# Nanobody mutations against secondary thiamine-phosphate synthase

Target, secondary thiamine-phosphate synthase: MPQRTITIATRGQGLYEFTSEAEAMVRQAGLEEGLLTIFVRHTSCSLLIQENADPDVKHDLLTFFSRLVPPSSDPSMRWIVHTLEGPDDMPAHIKSALTAVSIGVPIGEGRLVLGTWQGLYLFEHRDQPHRREIVLHISP

Starting nanobody, numbered sequentially along the chain: QVQLQESGGGLVQPGGSLRLSCAASGTIYGLLGIGWYRQAPGKERELVASIRLGIFKAYAESVEGRFTISRDNVKNTLYLQMNSLKPEDTAMYYCRDHISDSWGQGTQVTVSS

Predicted starting complex, target first:
Amino acid sequence: MPQRTITIATRGQGLYEFTSEAEAMVRQAGLEEGLLTIFVRHTSCSLLIQENADPDVKHDLLTFFSRLVPPSSDPSMRWIVHTLEGPDDMPAHIKSALTAVSIGVPIGEGRLVLGTWQGLYLFEHRDQPHRREIVLHISP
Amino acid sequence: QVQLQESGGGLVQPGGSLRLSCAASGTIYGLLGIGWYRQAPGKERELVASIRLGIFKAYAESVEGRFTISRDNVKNTLYLQMNSLKPEDTAMYYCRDHISDSWGQGTQVTVSS
Repeated sequence: MPQRTITIATRGQGLYEFTSEAEAMVRQAGLEEGLLTIFVRHTSCSLLIQENADPDVKHDLLTFFSRLVPPSSDPSMRWIVHTLEGPDDMPAHIKSALTAVSIGVPIGEGRLVLGTWQGLYLFEHRDQPHRREIVLHISP
Repeated sequence: QVQLQESGGGLVQPGGSLRLSCAASGTIYGLLGIGWYRQAPGKERELVASIRLGIFKAYAESVEGRFTISRDNVKNTLYLQMNSLKPEDTAMYYCRDHISDSWGQGTQVTVSS
């Protein structure tokens, strides 16, 4: 099947790696060359390709985005009018708009063409646990 | 390294005006989120005005309509125009870069008859 939906159970804001799942799907497809399209079916989480070796990179990214787009309860964010779904909801939409909801990764020699330190991440922007659906699609 | 230097404070009569300046140097991070805060004697430091992503302004309720935040991108300078000043506006005013969480040294504003 050239398309699969995976579900990631998140535990709050953070980066959740799914590189292994994507690599397994590509191996099972048996294509020498092609494209993996990754699509997030949500508006309050997003996708990153980022370093997967040093946890400090993930920490610094989280700190950066939390300072760039703080909760709507922050006094500097009182220009936000969408507040009925909690203080992290509109900030999550903004962070998703600033990042990717769809990415493509080339397939070559029957595998994803990722650099040594590149990981595929779901970027959860909400504070509460969520079940997030990611669609993986392989095209020749 | 964001470096922030405030200026333009002073003594002014009620109803008067002052313009504060904050010169920012170093990183461009100050352009993504920067603001003015104040601390009166015996009180906690509070937000006065801020700009996020260059265009989203927020003001404390107590200063809205009297204060205007603006910035000069060429000079990398943040301004606070303070009109119709009241004794309750008396405080040390600080510039803060929200991204690096850096603060300036502050400039004193005193409103008294």

All structures and binding effects described here were predicted by computation, and none was measured.

## CDR2 and CDR3 near target L68 and S76

The first design carried R52I in CDR2, and its predicted binding was improved over the start. The binder's arginine had hydrogen-bonded to the backbone of target R67 and L68 and to S76, while resting against P70 and S76. Isoleucine only grazed L68 and S76. Elsewhere, binder L53 gained contact with target L98, and binder L32 lost its contact with L68. The arginine's bonds may not have repaid the cost of partly burying a charge. This design became the parent, the basis for further mutations and comparisons.

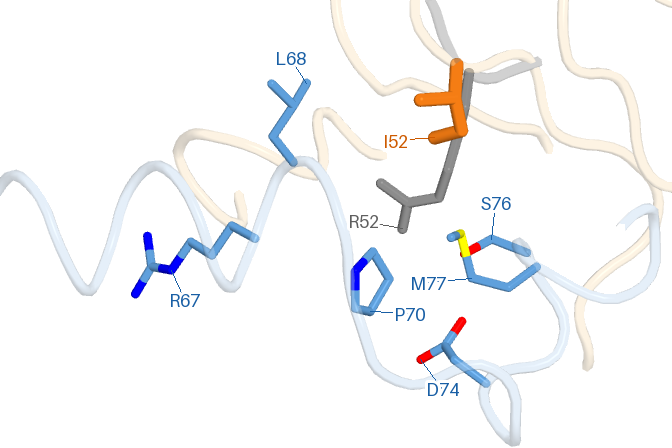
R52I beside target R67, L68, P70 and S76, with the old side chain in gray, the new one in orange and target residues in blue. Each close-up shows one of several predicted models, with close polar atoms joined by dashes; the description keeps to bonds found in a majority of the models.

H98R, in CDR3, was predicted to be harmful. The binder's histidine had lain at the fringe of target R67 and S76. Arginine reached further, pressing against R67 and P70 and forming hydrogen bonds to the R67 backbone and to S76. As at position 52, an arginine bonded to this patch fared worse than a less connected residue, perhaps because it brought a positive charge close to the target's own arginine. The parent was kept.

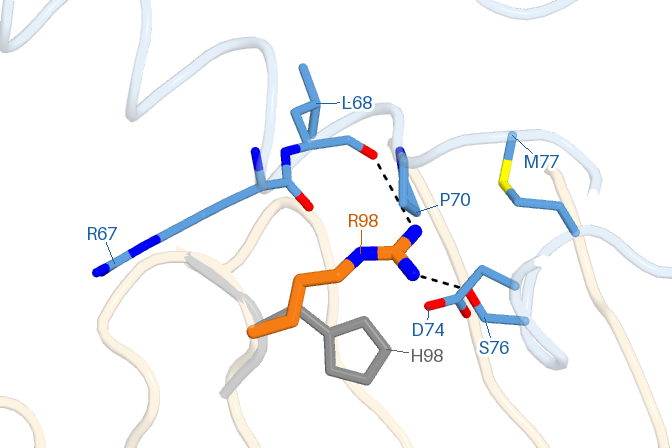
H98R with target R67, L68, P70 and S76.

Combining G33K, I52L and H98F gave a design that was more likely to bind, by the model. In CDR1, where glycine had made no steady contact, K33 lay along target L68 and hydrogen-bonded to its backbone and to S76. Binder L52 settled against L68, which isoleucine had only brushed, and F98 rested on S76, although L53 lost its contacts with target L68 and L98. Lysine may have suited these polar partners better than the earlier arginines, with the new nonpolar side chains fitting around it, but this design could not apportion the credit. All three mutations passed into the new parent.

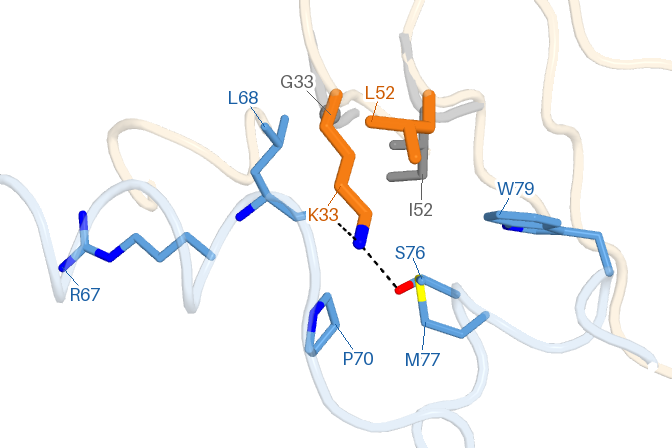
G33K and I52L with target R67, L68, P70 and S76.

## Around the target helix bearing F64, R67 and L68

L52W with I99E was predicted to destabilize the complex severely. The model could not place this nanobody reliably, so its contacts were unknown. In the parent, binder L52 had touched target L68, and I99 had covered F64 and L68 while forming a backbone hydrogen bond to R67. Tryptophan may have been too bulky, and glutamate would be a poor partner for those hydrophobic side chains. Neither was retained.

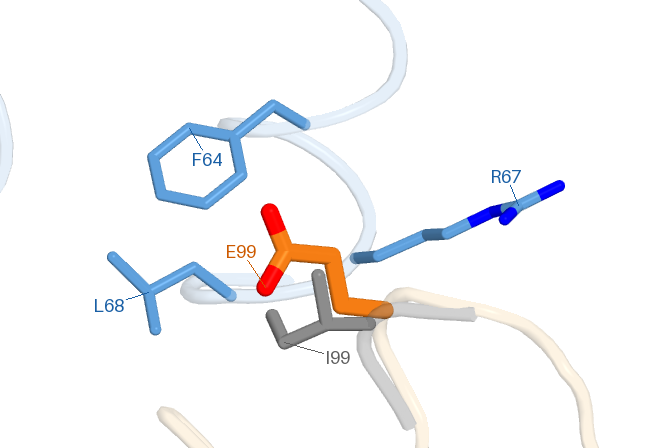
I99E, laid onto the parent's pose, with target F64, R67 and L68.

Predicted binding was greatly reduced by L32Y and S50T, and no dependable binding arrangement emerged. Binder L32 in CDR1 had leaned on target F64, while S50 in CDR2 had only skimmed S76. The tyrosine ring or the added methyl group of threonine could have crowded the interface, but the two effects could not be separated. The parent stayed in place.

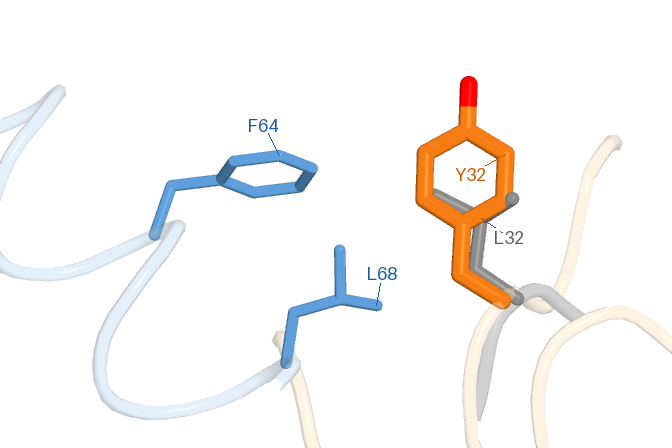
L32Y with target F64 and L68.

## CDR3 and its neighbours facing target R67 and S76

The pair F98L and S100G made binding less likely, by the model. Binder L98 made only glancing contact with target R67 and S76, where phenylalanine had sat firmly on S76. Position 100 remained at the margin of R67, and binder I99 gained contact with that arginine. The smaller leucine may have left space unfilled, or glycine may have loosened the loop. Both mutations were dropped.

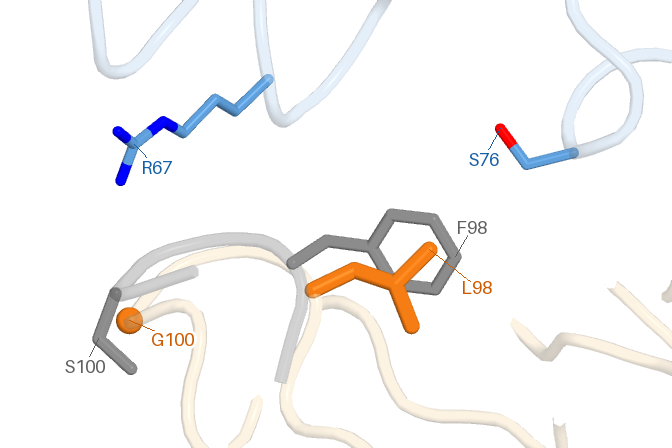
F98L and S100G with target R67 and S76.

L32I, S50D and F98I together were predicted to be very harmful. Binder I32 kept the contact with target F64, and D50 touched S76 as lightly as serine had. I98, however, gave up the contact with S76 and only brushed R67. Although I99 gained contact with R67, binder K33 lost its hydrogen bond to S76, and neither K33 nor L52 still rested on L68. The damage thus seemed to spread to unmutated residues at the centre of the interface, and the design was set aside.

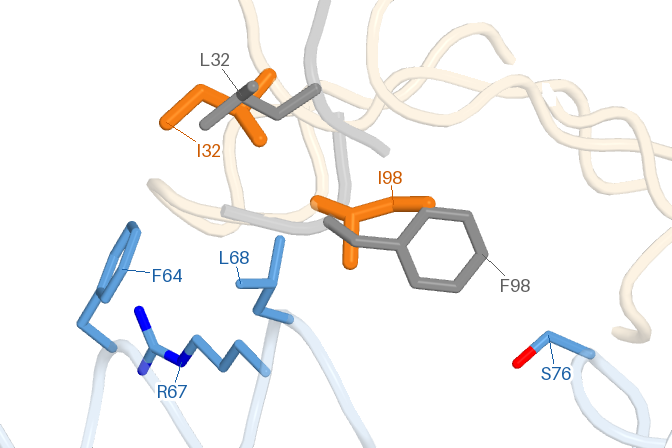
L32I and F98I with target F64, R67, L68 and S76.

## CDR2 and CDR3 along the target's P75–W79 loop

With F56H, F98V and D101F, predicted binding fell sharply and the model found no trustworthy placement. In the parent, binder F56 had lain against target W79 and F98 against S76, while D101 had been just within reach of R67. Histidine would offer the tryptophan a smaller, more polar ring, and valine would cover less surface than phenylalanine. Removing the aspartate might also have cost a weak attraction to R67. None of these mutations was carried forward.

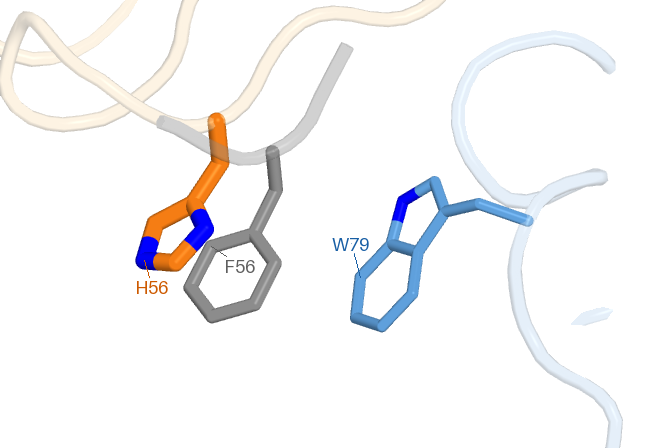
F56H with target W79.

A design bearing Y59Q, F98Y and S100Q was predicted to destabilize the complex. Binder Q59 preserved the backbone hydrogen bond to target R78, as a main-chain interaction can when the side chain changes. Y98 still rested on S76, and Q100 remained peripheral to R67. These nearly identical contacts did not explain the loss, and the parent was kept.

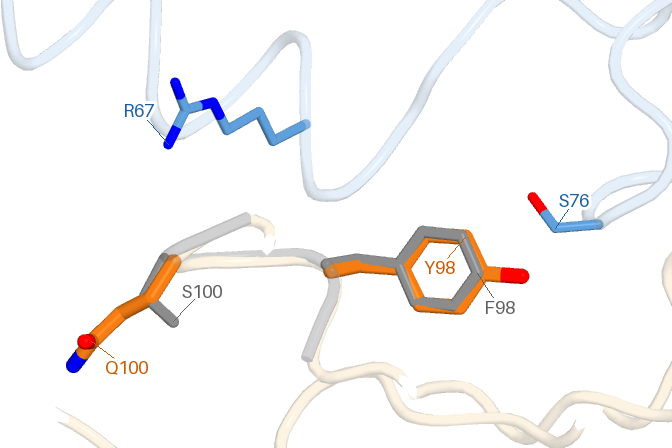
F98Y and S100Q with target R67 and S76.

## CDR1 and CDR3 over target F64, L68 and S76

K33R, F56Y and I99S left the nanobody far less likely to bind, by the model, and without a reliable position on the target. The substitutions at 33 and 56 looked conservative, but arginine's broad tip might not reproduce lysine's bonds to target L68 and S76, and tyrosine added a hydroxyl to the ring facing W79. Serine at binder position 99 removed most of the nonpolar surface that had met F64 and L68. Any of these could have contributed, and all were discarded.

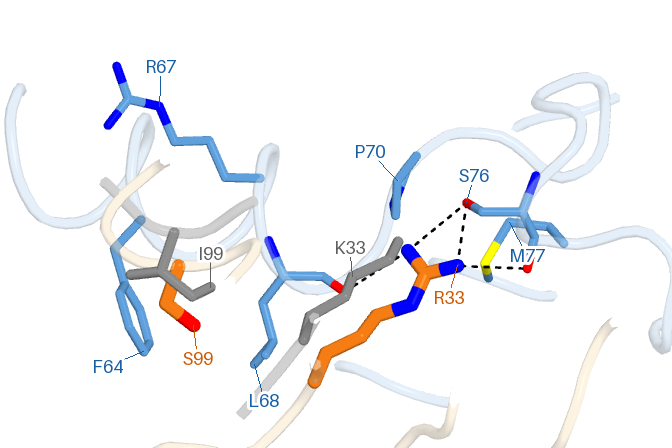
K33R and I99S with target F64, R67, L68 and S76.

Predicted binding was also much reduced when CDR3 received F98E, I99Y and S100D, and the complex could not be modelled with confidence. Binder F98 had covered target S76, I99 had met F64 and L68, and S100 had grazed R67. Acidic residues might seem natural partners for R67, but any such attraction did not rescue this combination. Losing the ring at 98 or fitting a larger residue at 99 may have outweighed it. The parent was unchanged.

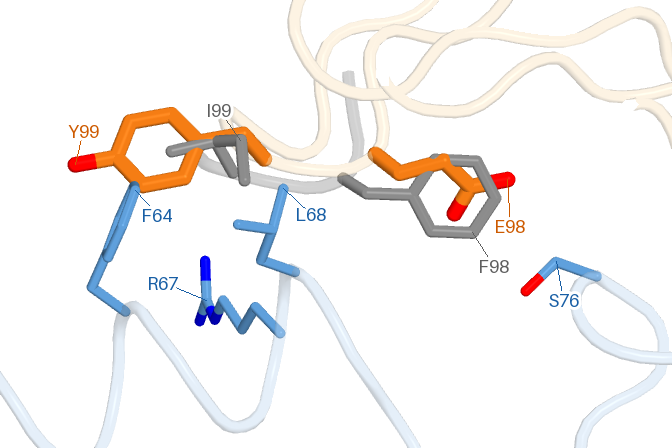
I99Y and F98E with target F64, R67, L68 and S76.

The mutations K33A, K57I and F98Q were predicted to be strongly harmful as a set. Binder A33 could not make lysine's hydrogen bonds to target L68 and S76 and scarcely reached L68. Q98 traded the contact with S76 for a hydrogen bond to the R67 backbone, and binder L32 came away from F64. Position 57 stayed at the edge of W79. The new bond apparently did not make up for what was lost, and the design was not kept.

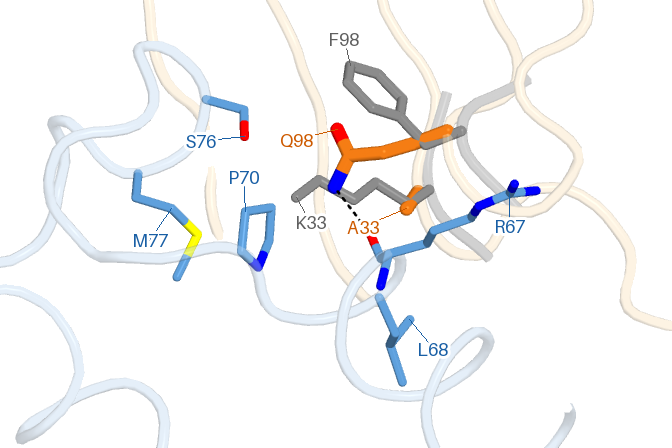
K33A and F98Q with target R67, L68, P70 and S76.

## CDR2 facing target L68, L98 and W79

Y29F with L53F was predicted to stabilize the complex. Binder position 29 in CDR1 made no steady target contact with either ring. At position 53, where the parent's leucine had also lacked steady contact, phenylalanine spanned target L68 and L98. Extra hydrophobic coverage of those leucines was the likelier explanation, though an indirect effect of Y29F could not be excluded. The design became the parent with both mutations.

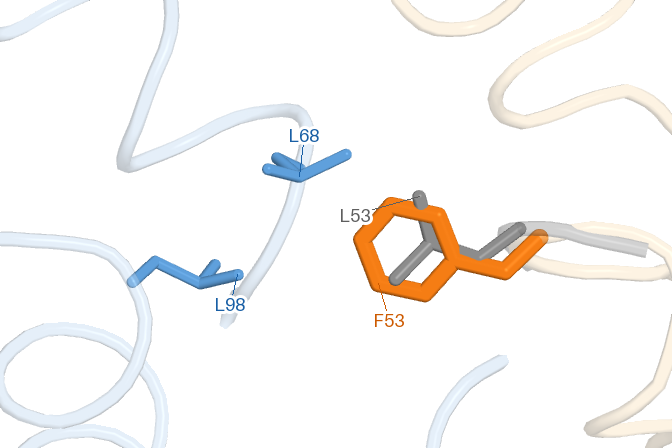
L53F with target L68 and L98.

Introducing F53R and Y59W greatly reduced predicted binding and left the nanobody's placement uncertain. Arginine replaced the binder ring that had covered target L68 and L98, and its charge would be poorly matched to two leucines. Binder Y59 had bonded to target R78 through the backbone, which tryptophan could in principle also do, though its bulk may have interfered. Neither mutation was adopted.

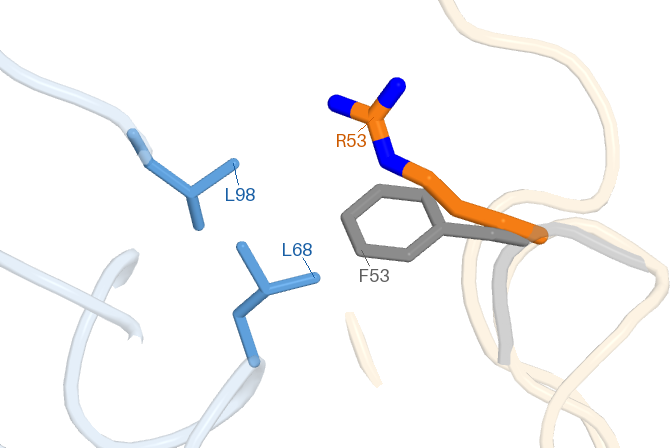
F53R, laid onto the parent's pose, with target L68 and L98.

On its own, L52I was predicted to be highly harmful. Binder position 52 lay against target L68 with either residue, so the contacts did not account for the size of the effect. Isoleucine branches closer to the backbone than leucine and may have fitted less well among its neighbours. Although it had been preferred to arginine at the start, it was much inferior to leucine in this background, and L52 stayed.

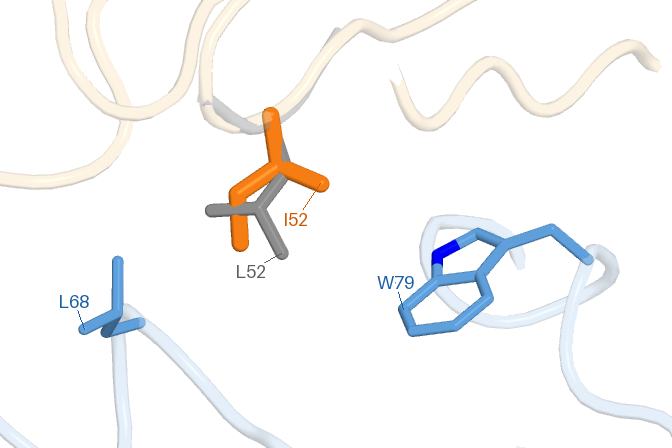
L52I with target L68 and W79.

S50K, F56L and S100Y yielded a design that was much less likely to bind, by the model, with no credible docked arrangement. Binder S50 and S100 had only skirted target S76 and R67, respectively, and their far larger replacements may not have had room. Leucine at 56 also removed the aromatic ring that had faced target W79. The parent was retained.

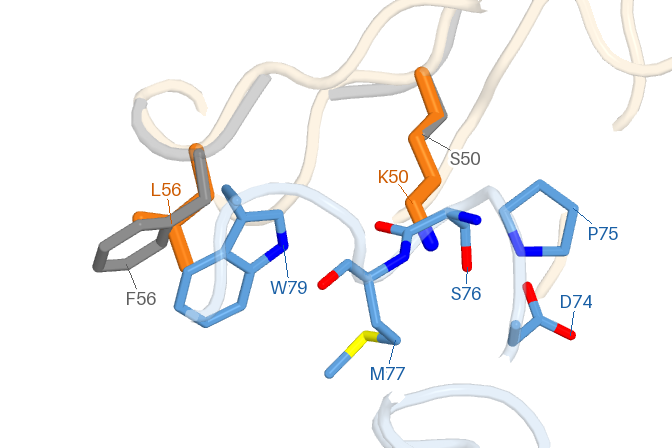
F56L and S50K, laid onto the parent's pose, with target P75, S76, M77 and W79.

## The resulting nanobody and what the target favors

The best design carried Y29F, G33K, R52L, L53F and H98F. Its predicted binding was greatly improved over the start, although the modelled interface was only moderately certain.

Its sequence: QVQLQESGGGLVQPGGSLRLSCAASGTIFGLLKIGWYRQAPGKERELVASILFGIFKAYAESVEGRFTISRDNVKNTLYLQMNSLKPEDTAMYYCRDFISDSWGQGTQVTVSS

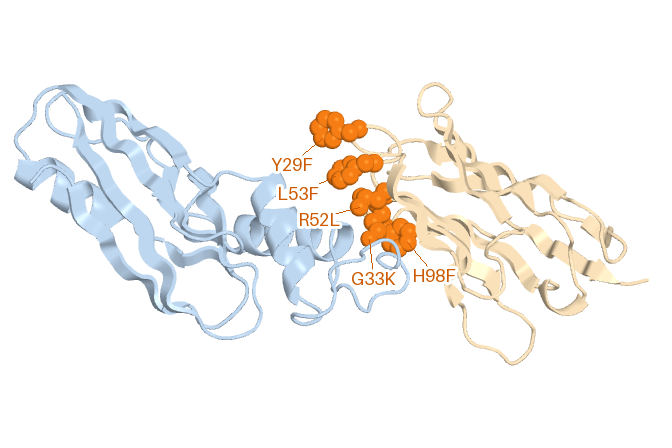
The whole final complex, with the target in pale blue, the binder in pale orange and side chains that differ from the start as orange spheres.

The predictions favored hydrophobic coverage of the target's helical residues F64, L68 and L98. Binder L32 and I99 met F64 and L68, L52 met L68, and F53 bridged L68 and L98. Shape mattered as well as hydrophobicity, most clearly in the preference for leucine over isoleucine at 52.

On the target's loop, the favored design placed aromatic rings at binder position 56 against W79 and at 98 against S76. Framework L47 lay on P75 and S76, and A58 lay on S76. Binder K33 linked helix and loop through hydrogen bonds to the L68 backbone and S76, while Y59 and I99 made backbone hydrogen bonds to target R78 and R67, respectively.

The predictions argued against arginine at binder position 52 or 98, despite its hydrogen bonds. They also disfavored designs that put polar or charged residues at 53 or 99, replaced K33, F56 or F98, or changed the small serines at 50 and 100. These latter cautions were less certain for any single position, because the mutations were made in combination.